# Antibody substitutions at the SarV interface

The target is the HTH-type transcriptional regulator SarV from *Staphylococcus aureus*.

Target sequence: MSNKVQRFIEAERELSQLKHWLKTTHKISIEEFVVLFKVYEAEKISGKELRDTLHFEMLWDTSKIDVIIRKIYKKELISKLRSETDERQVFYFYSTSQKKLLDKITKEIEVLSVTN

Starting Fv, with heavy chain (HC) and light chain (LC) each numbered sequentially: VH: QVQLVQSGAEVKKPGASVKVSCKGSGYTFTNHSIHWVRQAPGQRLEWIGEINTNNGNTKYNQKFKGRVTLTVDISASTAYMELSSLRSEDTAVYYCARGRAYSSGTGFQIWGQGTLVTVSS VL: DVVMTQSPLSLPVTPGEPASISCRSSQSVQNIYGQNFLNWYLQKPGQSPQLLIYGAQFRYSGVPDRFSGSGSGTDFTLKISRVEAEDVGVYYCMQTLQLPLTFGQGTKVEIK

Structure prediction before any mutation:
């Protein structure tokens, strides 16, 4: 019987390999990838909903989330637009080329071989 | 558009079985577990179970274990709930529902339209 | 099983007035990180349930800001700041911390 602590260490070793690969191959952090994936699964998401779901799911505070969003936007990995009906509301989405890049990354992860 | 579409109403006799289908569309089916929930007339909602659509793993409400079987057909993007040894108290509307990818704590955003199952002699 | 108890079970309201619904769990639905695994749904007449609130306090996308959730641990509240005619239906709380997932009895909100 493997104990729970051992399983956590093995999972961290797998995750560390993914983090390294993301950074060296695509120059993105795991946190940046998590935010990118949330926009990907939603296709278009308001800034409020994006922050609320990440805060709940990841235990990240909103200042951390905002820093990550600014980084991925500065890297041109996502797009944003302002709501016509509520000027305070911003939506995040992918351009065609941005979506193609994320599609490529997700396919690469699916075949990535990692050890624990 | 993301939606779940269920099979039509069923009328069954006590002791029979019923199999309700739930077809997902507009999203990657294997990224989201499918939950089943029922509501007897005038009663509260009752959770039946969950199936992981990627690997087929199930979790059942113990109340139904032994009588309920959840399955998926990935190629058809369809989940199934089969309830056996039907009794009159199984008369209810049966819903399928899903939440966000890889998360159950953020609730069920998408529900099927419901399937009325009536058990009477 | 975690028993979810709502009060009141029937809530006649006047349009434009506030409404408040209580949900109590038989044991904590808060995890070790302080997150509350508590959702609120509205089931309008003849419809499937629709998500209003998750995590006790987070409004789902498209839910009007007149709806708000609060509470922690075992005691939760859904508030409607100004009830509208379209808000009639049965409101359910649901806990998602422990299996089986369990719902409250429902609170029927209707215009008086």
């Amino acid at each position: 019987m493997s104990n729970k602590v051992q399983r956590f260490i093995e999972a961290e070793r797998e995750l560390s390999q993914l983090k390294h690969w993301l950074k060296t191959t695509h120059k993105i952090s795991i946190e940046e990838f998590v935010v990118l994936f949330k926009v990907y699964e939603a296709e278009k998401i308001s800034g409020k909903e994006l922050r609320d779901t990440l805060h709940f799911e990841m235990l990240w505070d909103t200042s951390k989330i905002d820093v990550i969003i600014r980084k991925i936007y500065k890297k041109e990995l996502i797009s944003k637009l302002r709501s016509e009906t509520d000027e305070r509301q911003v939506f995040y989405f992918y351009s065609t080329s941005q979506k193609k890049l994320l599609d490529k990354i997700t396919k690469e992860i699916e075949v990535l071989s990692v050890t624990n | 558009q993301v939606q779940l579409v269920q099979s039509g109403a069923e009328v069954k006799k006590p002791g029979a079985s019923v199999k309700v289908s739930c077809k997902g569309s507009g999203y990657t089916f294997t990224n989201h577990s499918i939950h089943w929930v029922r509501q007897a007339p005038g009663q509260r909602l009752e959770w039946i179970g969950e199936i992981n659509t990627n690997n087929g793993n199930t979790k059942y409400n113990q109340k139904f274990k032994g009588r309920v079987t959840l399955t998926v057909d990935i190629s058809a993007s369809t989940a199934y709930m089969e309830l056996s040894s039907l009794r009159s108290e199984d008369t209810a509307v049966y819903y399928c529902a899903r939440g966000r990818a890889y998360s159950s704590g953020t609730g069920f955003q998408i529900w099927g339209q419901g399937t009325l199952v009536t058990v009477s002699s | 099983d975690v028993v979810m108890t709502q009060s009141p079970l029937s809530l006649p309201v006047t349009p434009g007035e506030p409404a408040s619904i209580s949900c109590r769990s038989s044991q904590s639905v808060q995890n070790i990180y302080g997150q509350n695994f508590l959702n609120w749904y509205l089931q309008k007449p003849g419809q499937s349930p629709q998500l209003l609130i998750y995590g006790a306090q987070f409004r789902y996308s498209g839910v009007p800001d007149r709806f708000s959730g609060s509470g922690s641990g075992t005691d939760f509240t859904l508030k409607i700041s100004r009830v509208e005619a379209e808000d009639v239906g049965v409101y359910y709380c649901m806990q998602t911390l422990q299996l089986p997932l369990t719902f409250g009895q429902g609170t029927k909100v209707e215009i008086k």

All structures and outcomes described here are model predictions rather than experimental results.

## HC CDR3 and the light-chain loops

Step 1 combines HC Thr106Lys, LC Gln35Tyr and LC Ser61Tyr, giving a large predicted loss. In the starting design, HC Thr106 rests against target Phe56 and Glu57, LC Gln35 hydrogen-bonds to the backbone of target Phe56, and LC Ser61 meets target Glu49. Three bulkier side chains may crowd this surface, but the variant cannot be placed reliably, so the cause is uncertain. The starting design remains the parent sequence.

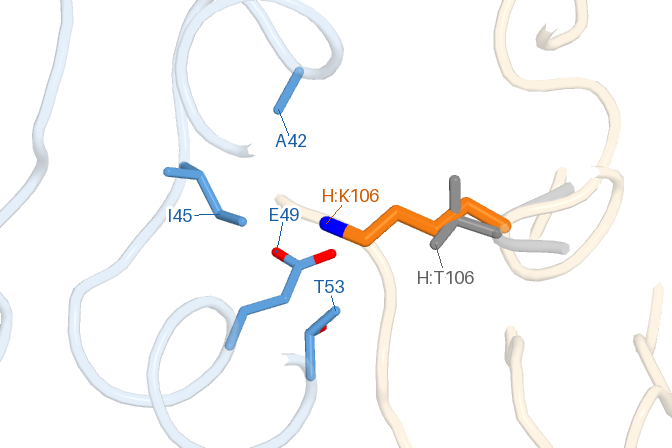
HC Thr106Lys near target Ala42, Ile45, Glu49 and Thr53, with the old binder overlaid on the new pose (old side chain gray, new orange, target blue). Only one of the repeated predictions is pictured each time, with dashes for its possible hydrogen bonds; the text follows the consensus of the predictions, so the two can differ.

Step 2, HC Asn31His, Asn57Ser and Ala101Tyr, is predicted to be tolerated. HC His31 reaches target Tyr40, whereas HC Tyr101 loses the alanine's contact with target Glu41, and HC position 57 stays unengaged. HC Arg100 trades its salt bridge to target Glu49 for bridges to Glu41 and Glu57, but approaches the like-charged target Lys38. These effects may cancel, and the parent sequence is kept.

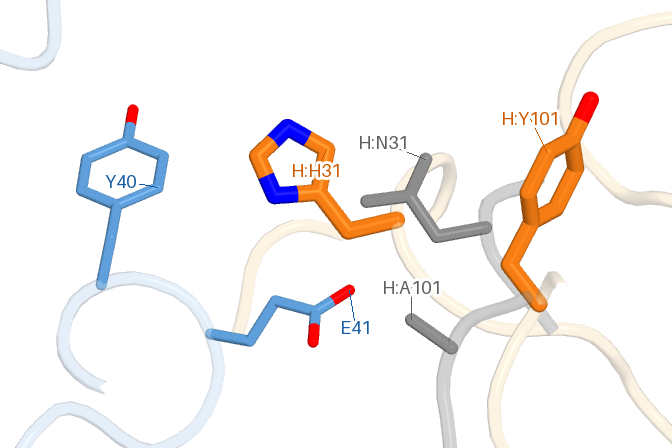
HC Asn31His and Ala101Tyr with target Tyr40 and Glu41.

Step 3 makes LC Tyr33Phe, Gln35Met and Arg59Gln, and predicted binding is about the same. LC Met35 lies against target Phe56 and Leu59 without glutamine's hydrogen bond, so nonpolar contact may compensate. LC Phe33 only grazes target Leu59, and LC Gln59 removes a positive charge beside target Lys48. None is carried forward.

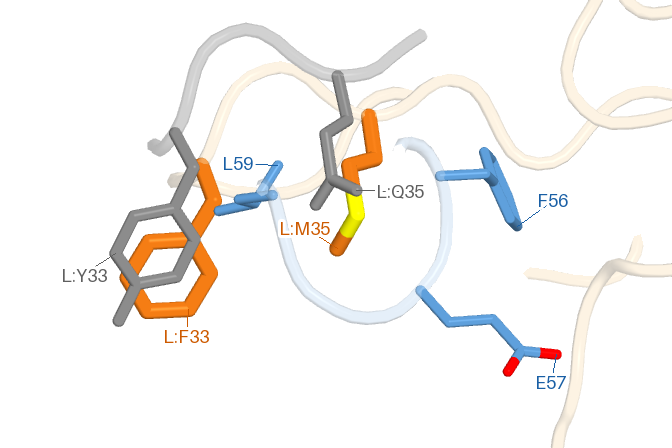
LC Gln35Met and Tyr33Phe with target Phe56, Glu57 and Leu59.

In step 4, HC Asn57Asp, HC Ala101Tyr and LC Arg59Gln bring neither a predicted gain nor a loss. HC Asp57, in CDR2, finds no stable partner. HC Tyr101 again lacks a steady contact while HC Arg100 switches to target Glu41 and Glu57, suggesting that the tyrosine rearranges CDR3 without benefit. The parent sequence stands.

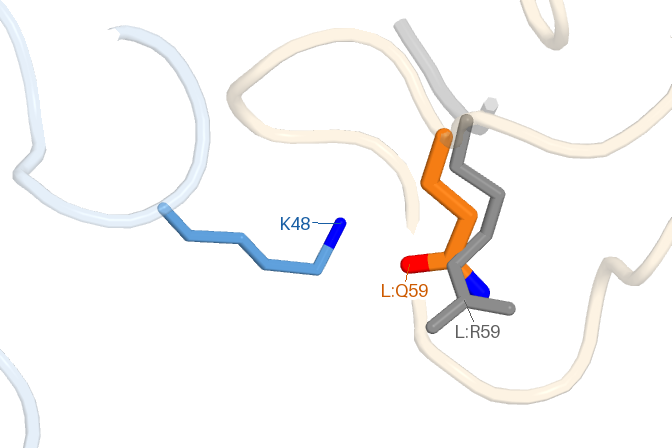
LC Arg59Gln beside target Lys48.

Step 5 tests LC Arg59Gln alone, which is predicted to be neutral and is not retained. Glutamine removes the like-charge pairing with target Lys48 but only brushes the surface. Elsewhere, HC Thr28 gains hydrogen bonds to target Glu43, while HC CDR3 loses contacts with target Phe37, Thr53 and Phe56. Any relief of repulsion appears small or offset.

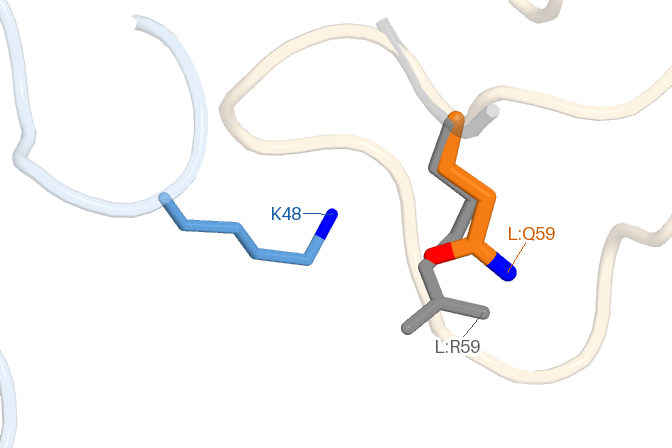
LC Arg59Gln as a single substitution, with target Lys48.

## HC CDR1 and neighboring loops

With HC Tyr27Lys, Asn31Val and Arg100Pro in step 6, the modelled interface improves, and this variant becomes the parent sequence. HC positions 27 and 31 previously had no stable partners. Now HC Val31 sits against target Phe37, Tyr40 and Glu41, and both HC Thr28 and the backbone of HC Lys27 hydrogen-bond to target Glu43. HC Pro100 gives up the salt bridge to target Glu49 and the contact with Thr53.

Seating CDR1 on this partly aromatic helix and the adjoining loop plausibly outweighs the lost salt bridge, although no single substitution can be credited.

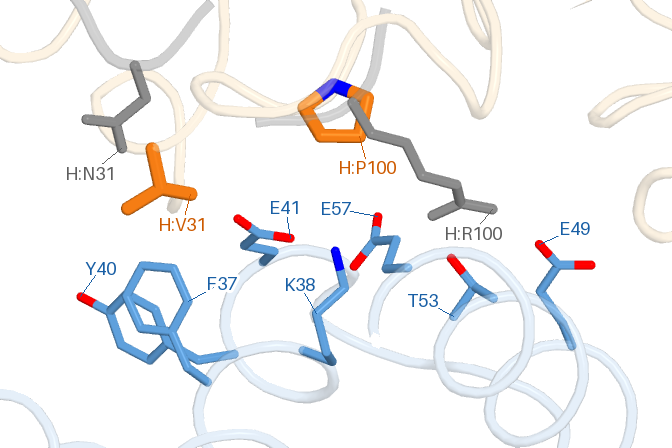
HC Arg100Pro and Asn31Val with target Phe37, Lys38, Tyr40, Glu41, Glu49, Thr53 and Glu57.

The step 7 variant, carrying HC His32Lys, HC Thr106Tyr and LC Asn36Val, is expected to be a weaker binder and is dropped. HC Tyr106 adds hydrogen bonds to target Lys38 and Glu57, but HC Lys32 loses histidine's bond to the backbone of target Glu41. Other HC CDR1 contacts with target Phe37, Tyr40 and Glu43 also disappear, while LC position 36 stays peripheral. The new bonds apparently fail to make up for a loosened CDR1.

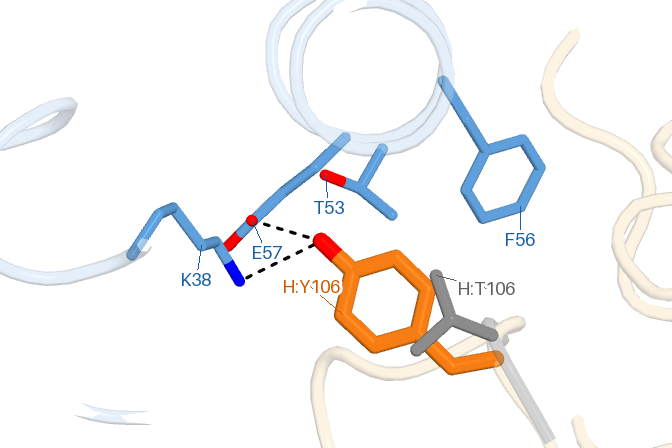
HC Thr106Tyr with target Lys38, Thr53, Phe56 and Glu57.

Step 8, HC Thr28Leu, leaves predicted binding essentially unchanged. Leucine still contacts target Tyr40 and Glu43 but lacks threonine's hydroxyl, and the hydrogen bonds to target Glu41 and Glu43 vanish. New LC CDR2 contacts with target Lys48 and Glu49 may compensate. The parent sequence keeps threonine.

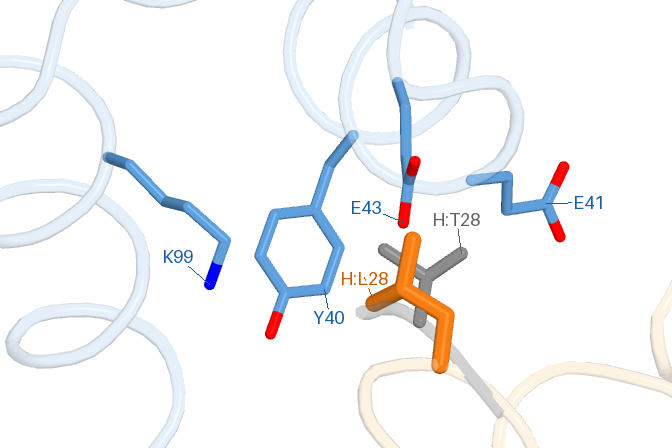
HC Thr28Leu with target Tyr40, Glu41, Glu43 and Lys99.

HC Lys27His, in step 9, is predicted to be tolerated but is not adopted. Both residues bond to target Glu43 through their backbone, which probably explains why either side chain serves.

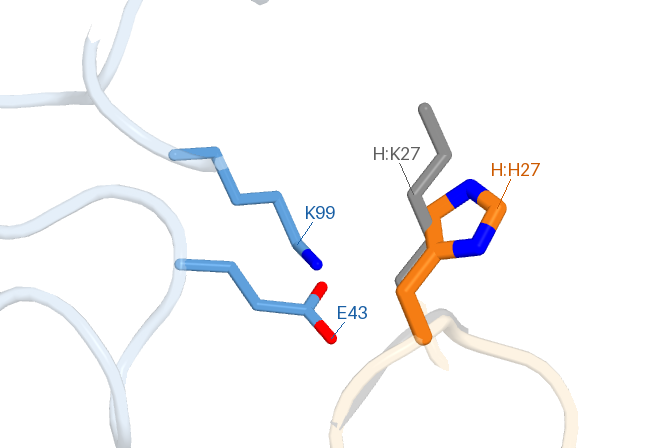
HC Lys27His with target Glu43 and Lys99.

Step 10 introduces HC Val31Arg, HC Asn52Leu and LC Thr96Gly, and predicted binding is far weaker. Of the replaced residues, only HC Val31 steadily contacts SarV, and a long, charged arginine may fit poorly against target Phe37 and Tyr40. No dependable binding arrangement emerges, however, and the other substitutions could disturb loop shape. All three are discarded.

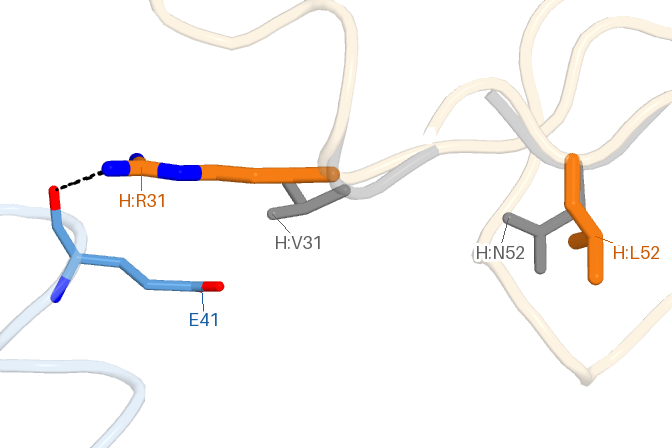
HC Val31Arg and Asn52Leu near target Glu41, with the old binder overlaid on the new pose.

## Around target Phe37 and Phe56

In step 11, HC Val31Asn, LC Phe37Tyr and LC Arg59Gln are predicted to be neutral together. HC Asn31 keeps only target Phe37 of valine's three partners, while LC Tyr37 preserves the aromatic contact with target Phe56. HC Tyr102 gains hydrogen bonds to target Lys38 and Glu57, perhaps balancing the reduced CDR1 contact. The parent sequence is unchanged.

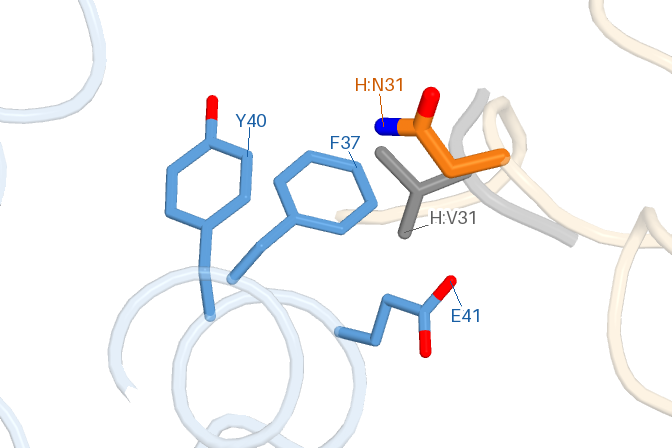
HC Val31Asn with target Phe37, Tyr40 and Glu41.

Step 12, LC Asn36Lys, gives a predicted gain and joins the parent sequence. This CDR1 position only skims target Phe56 before and after, so direct contacts do not explain the result. One possibility is that the added positive charge complements an acidic surface that includes target Asp52 and Glu57.

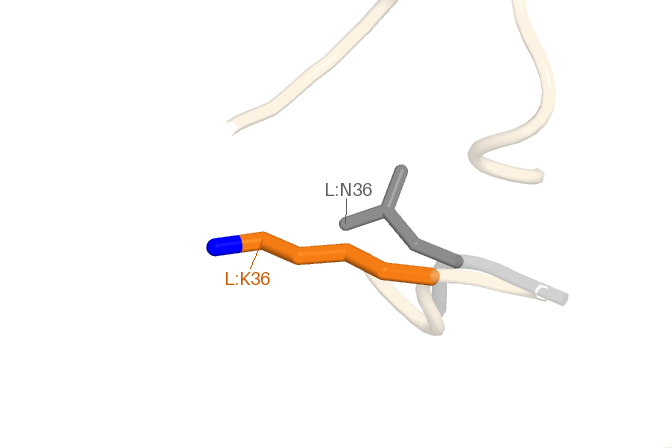
LC Asn36Lys, with no target residue close enough to draw.

Step 13 combines HC Val31Asn, HC Thr106Asn and LC Arg59Gln, and the modelled interface deteriorates sharply. The variant has no reliable placement on SarV and is rejected. Because the first and third substitutions are tolerated in step 11, suspicion falls on HC Asn106, which lacks threonine's branched shape and methyl group beside target Phe56. The backgrounds differ, so this remains an inference.

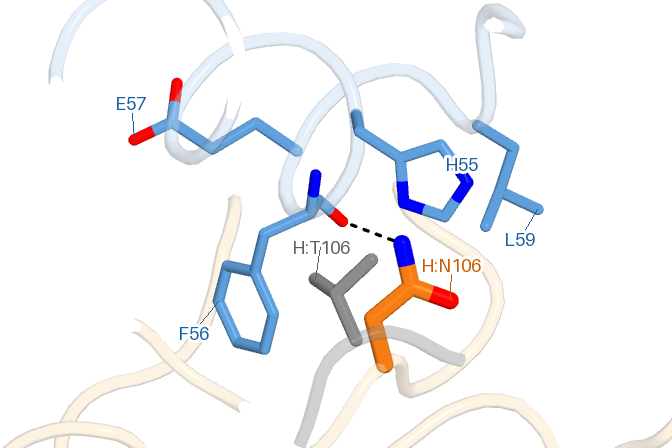
HC Thr106Asn near target His55, Phe56, Glu57 and Leu59, with the old binder overlaid on the new pose.

HC Thr28Ile, Val31Phe and Gly105Gln, in step 14, are predicted to be damaging and are not kept. HC Ile28 loses threonine's hydrogen bonds to target Glu43, HC Phe31 loses contact with target Glu41, and HC Gln105 settles against target Phe56. Since leucine at HC position 28 also sacrifices those bonds without penalty, the bulky phenylalanine or the loss of glycine's flexibility may matter more.

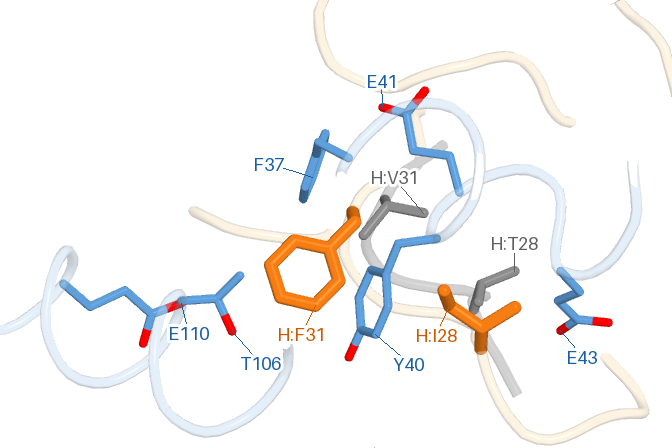
HC Val31Phe and Thr28Ile with target residues Phe37, Tyr40, Glu41, Glu43, Thr106 and Glu110.

## The base of HC CDR3, and LC CDR1

Step 15, comprising HC Gly99Ala, HC Phe108Leu and LC Ile32Ser, is predicted to be advantageous and is carried forward. None of these positions steadily contacts SarV before or after, so contacts offer no explanation. The substitutions may act indirectly on loop shape, and their separate contributions are unknown.

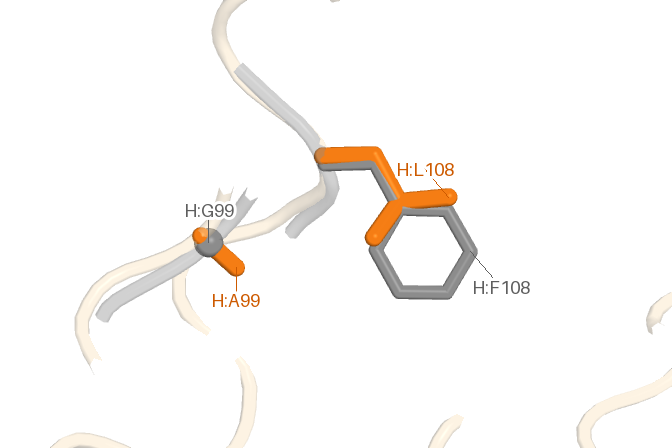
HC Gly99Ala and Phe108Leu, with no target residue close enough to draw.

## The whole interface

The best design overall is the step 15 variant, with HC Tyr27Lys, Asn31Val, Gly99Ala, Arg100Pro and Phe108Leu, plus LC Ile32Ser and Asn36Lys. It is expected to be a much stronger binder than the starting design, although confidence in its modelled interface is moderate.

Final sequence: VH: QVQLVQSGAEVKKPGASVKVSCKGSGKTFTVHSIHWVRQAPGQRLEWIGEINTNNGNTKYNQKFKGRVTLTVDISASTAYMELSSLRSEDTAVYYCARAPAYSSGTGLQIWGQGTLVTVSS VL: DVVMTQSPLSLPVTPGEPASISCRSSQSVQNSYGQKFLNWYLQKPGQSPQLLIYGAQFRYSGVPDRFSGSGSGTDFTLKISRVEAEDVGVYYCMQTLQLPLTFGQGTKVEIK

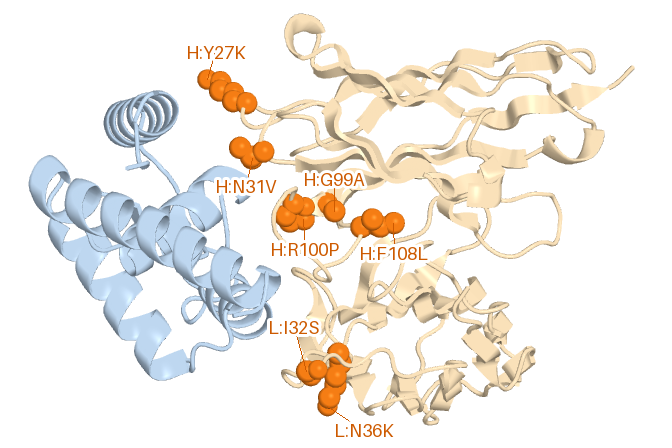
The final complex, with SarV pale blue, the binder pale orange and side chains that differ from the start as orange spheres.

The predictions favor a binder that covers two patches on SarV. HC CDR1 engages target Phe37, Tyr40, Glu41 and Glu43 through the backbone of position 27, hydrogen-bonding side chains at Thr28 and His32, and a compact Val31. His27, Leu28 and, in combination, Asn31 are tolerated HC alternatives.

Around target Phe56, the favored arrangement has aromatic side chains at LC positions 37, 54 and 58, with LC Gln35 bonding to the target backbone. The small HC Thr106 lies alongside, and HC Ser103 bonds to target Glu57. Outside the main contacts, the predictions favor LC Lys36 and the combination of HC Ala99, HC Leu108 and LC Ser32.

They disfavor combinations that replace HC Thr106 or put arginine or phenylalanine at HC position 31, although none of these substitutions is tested alone. Removing the like charge at LC Arg59 offers no predicted benefit.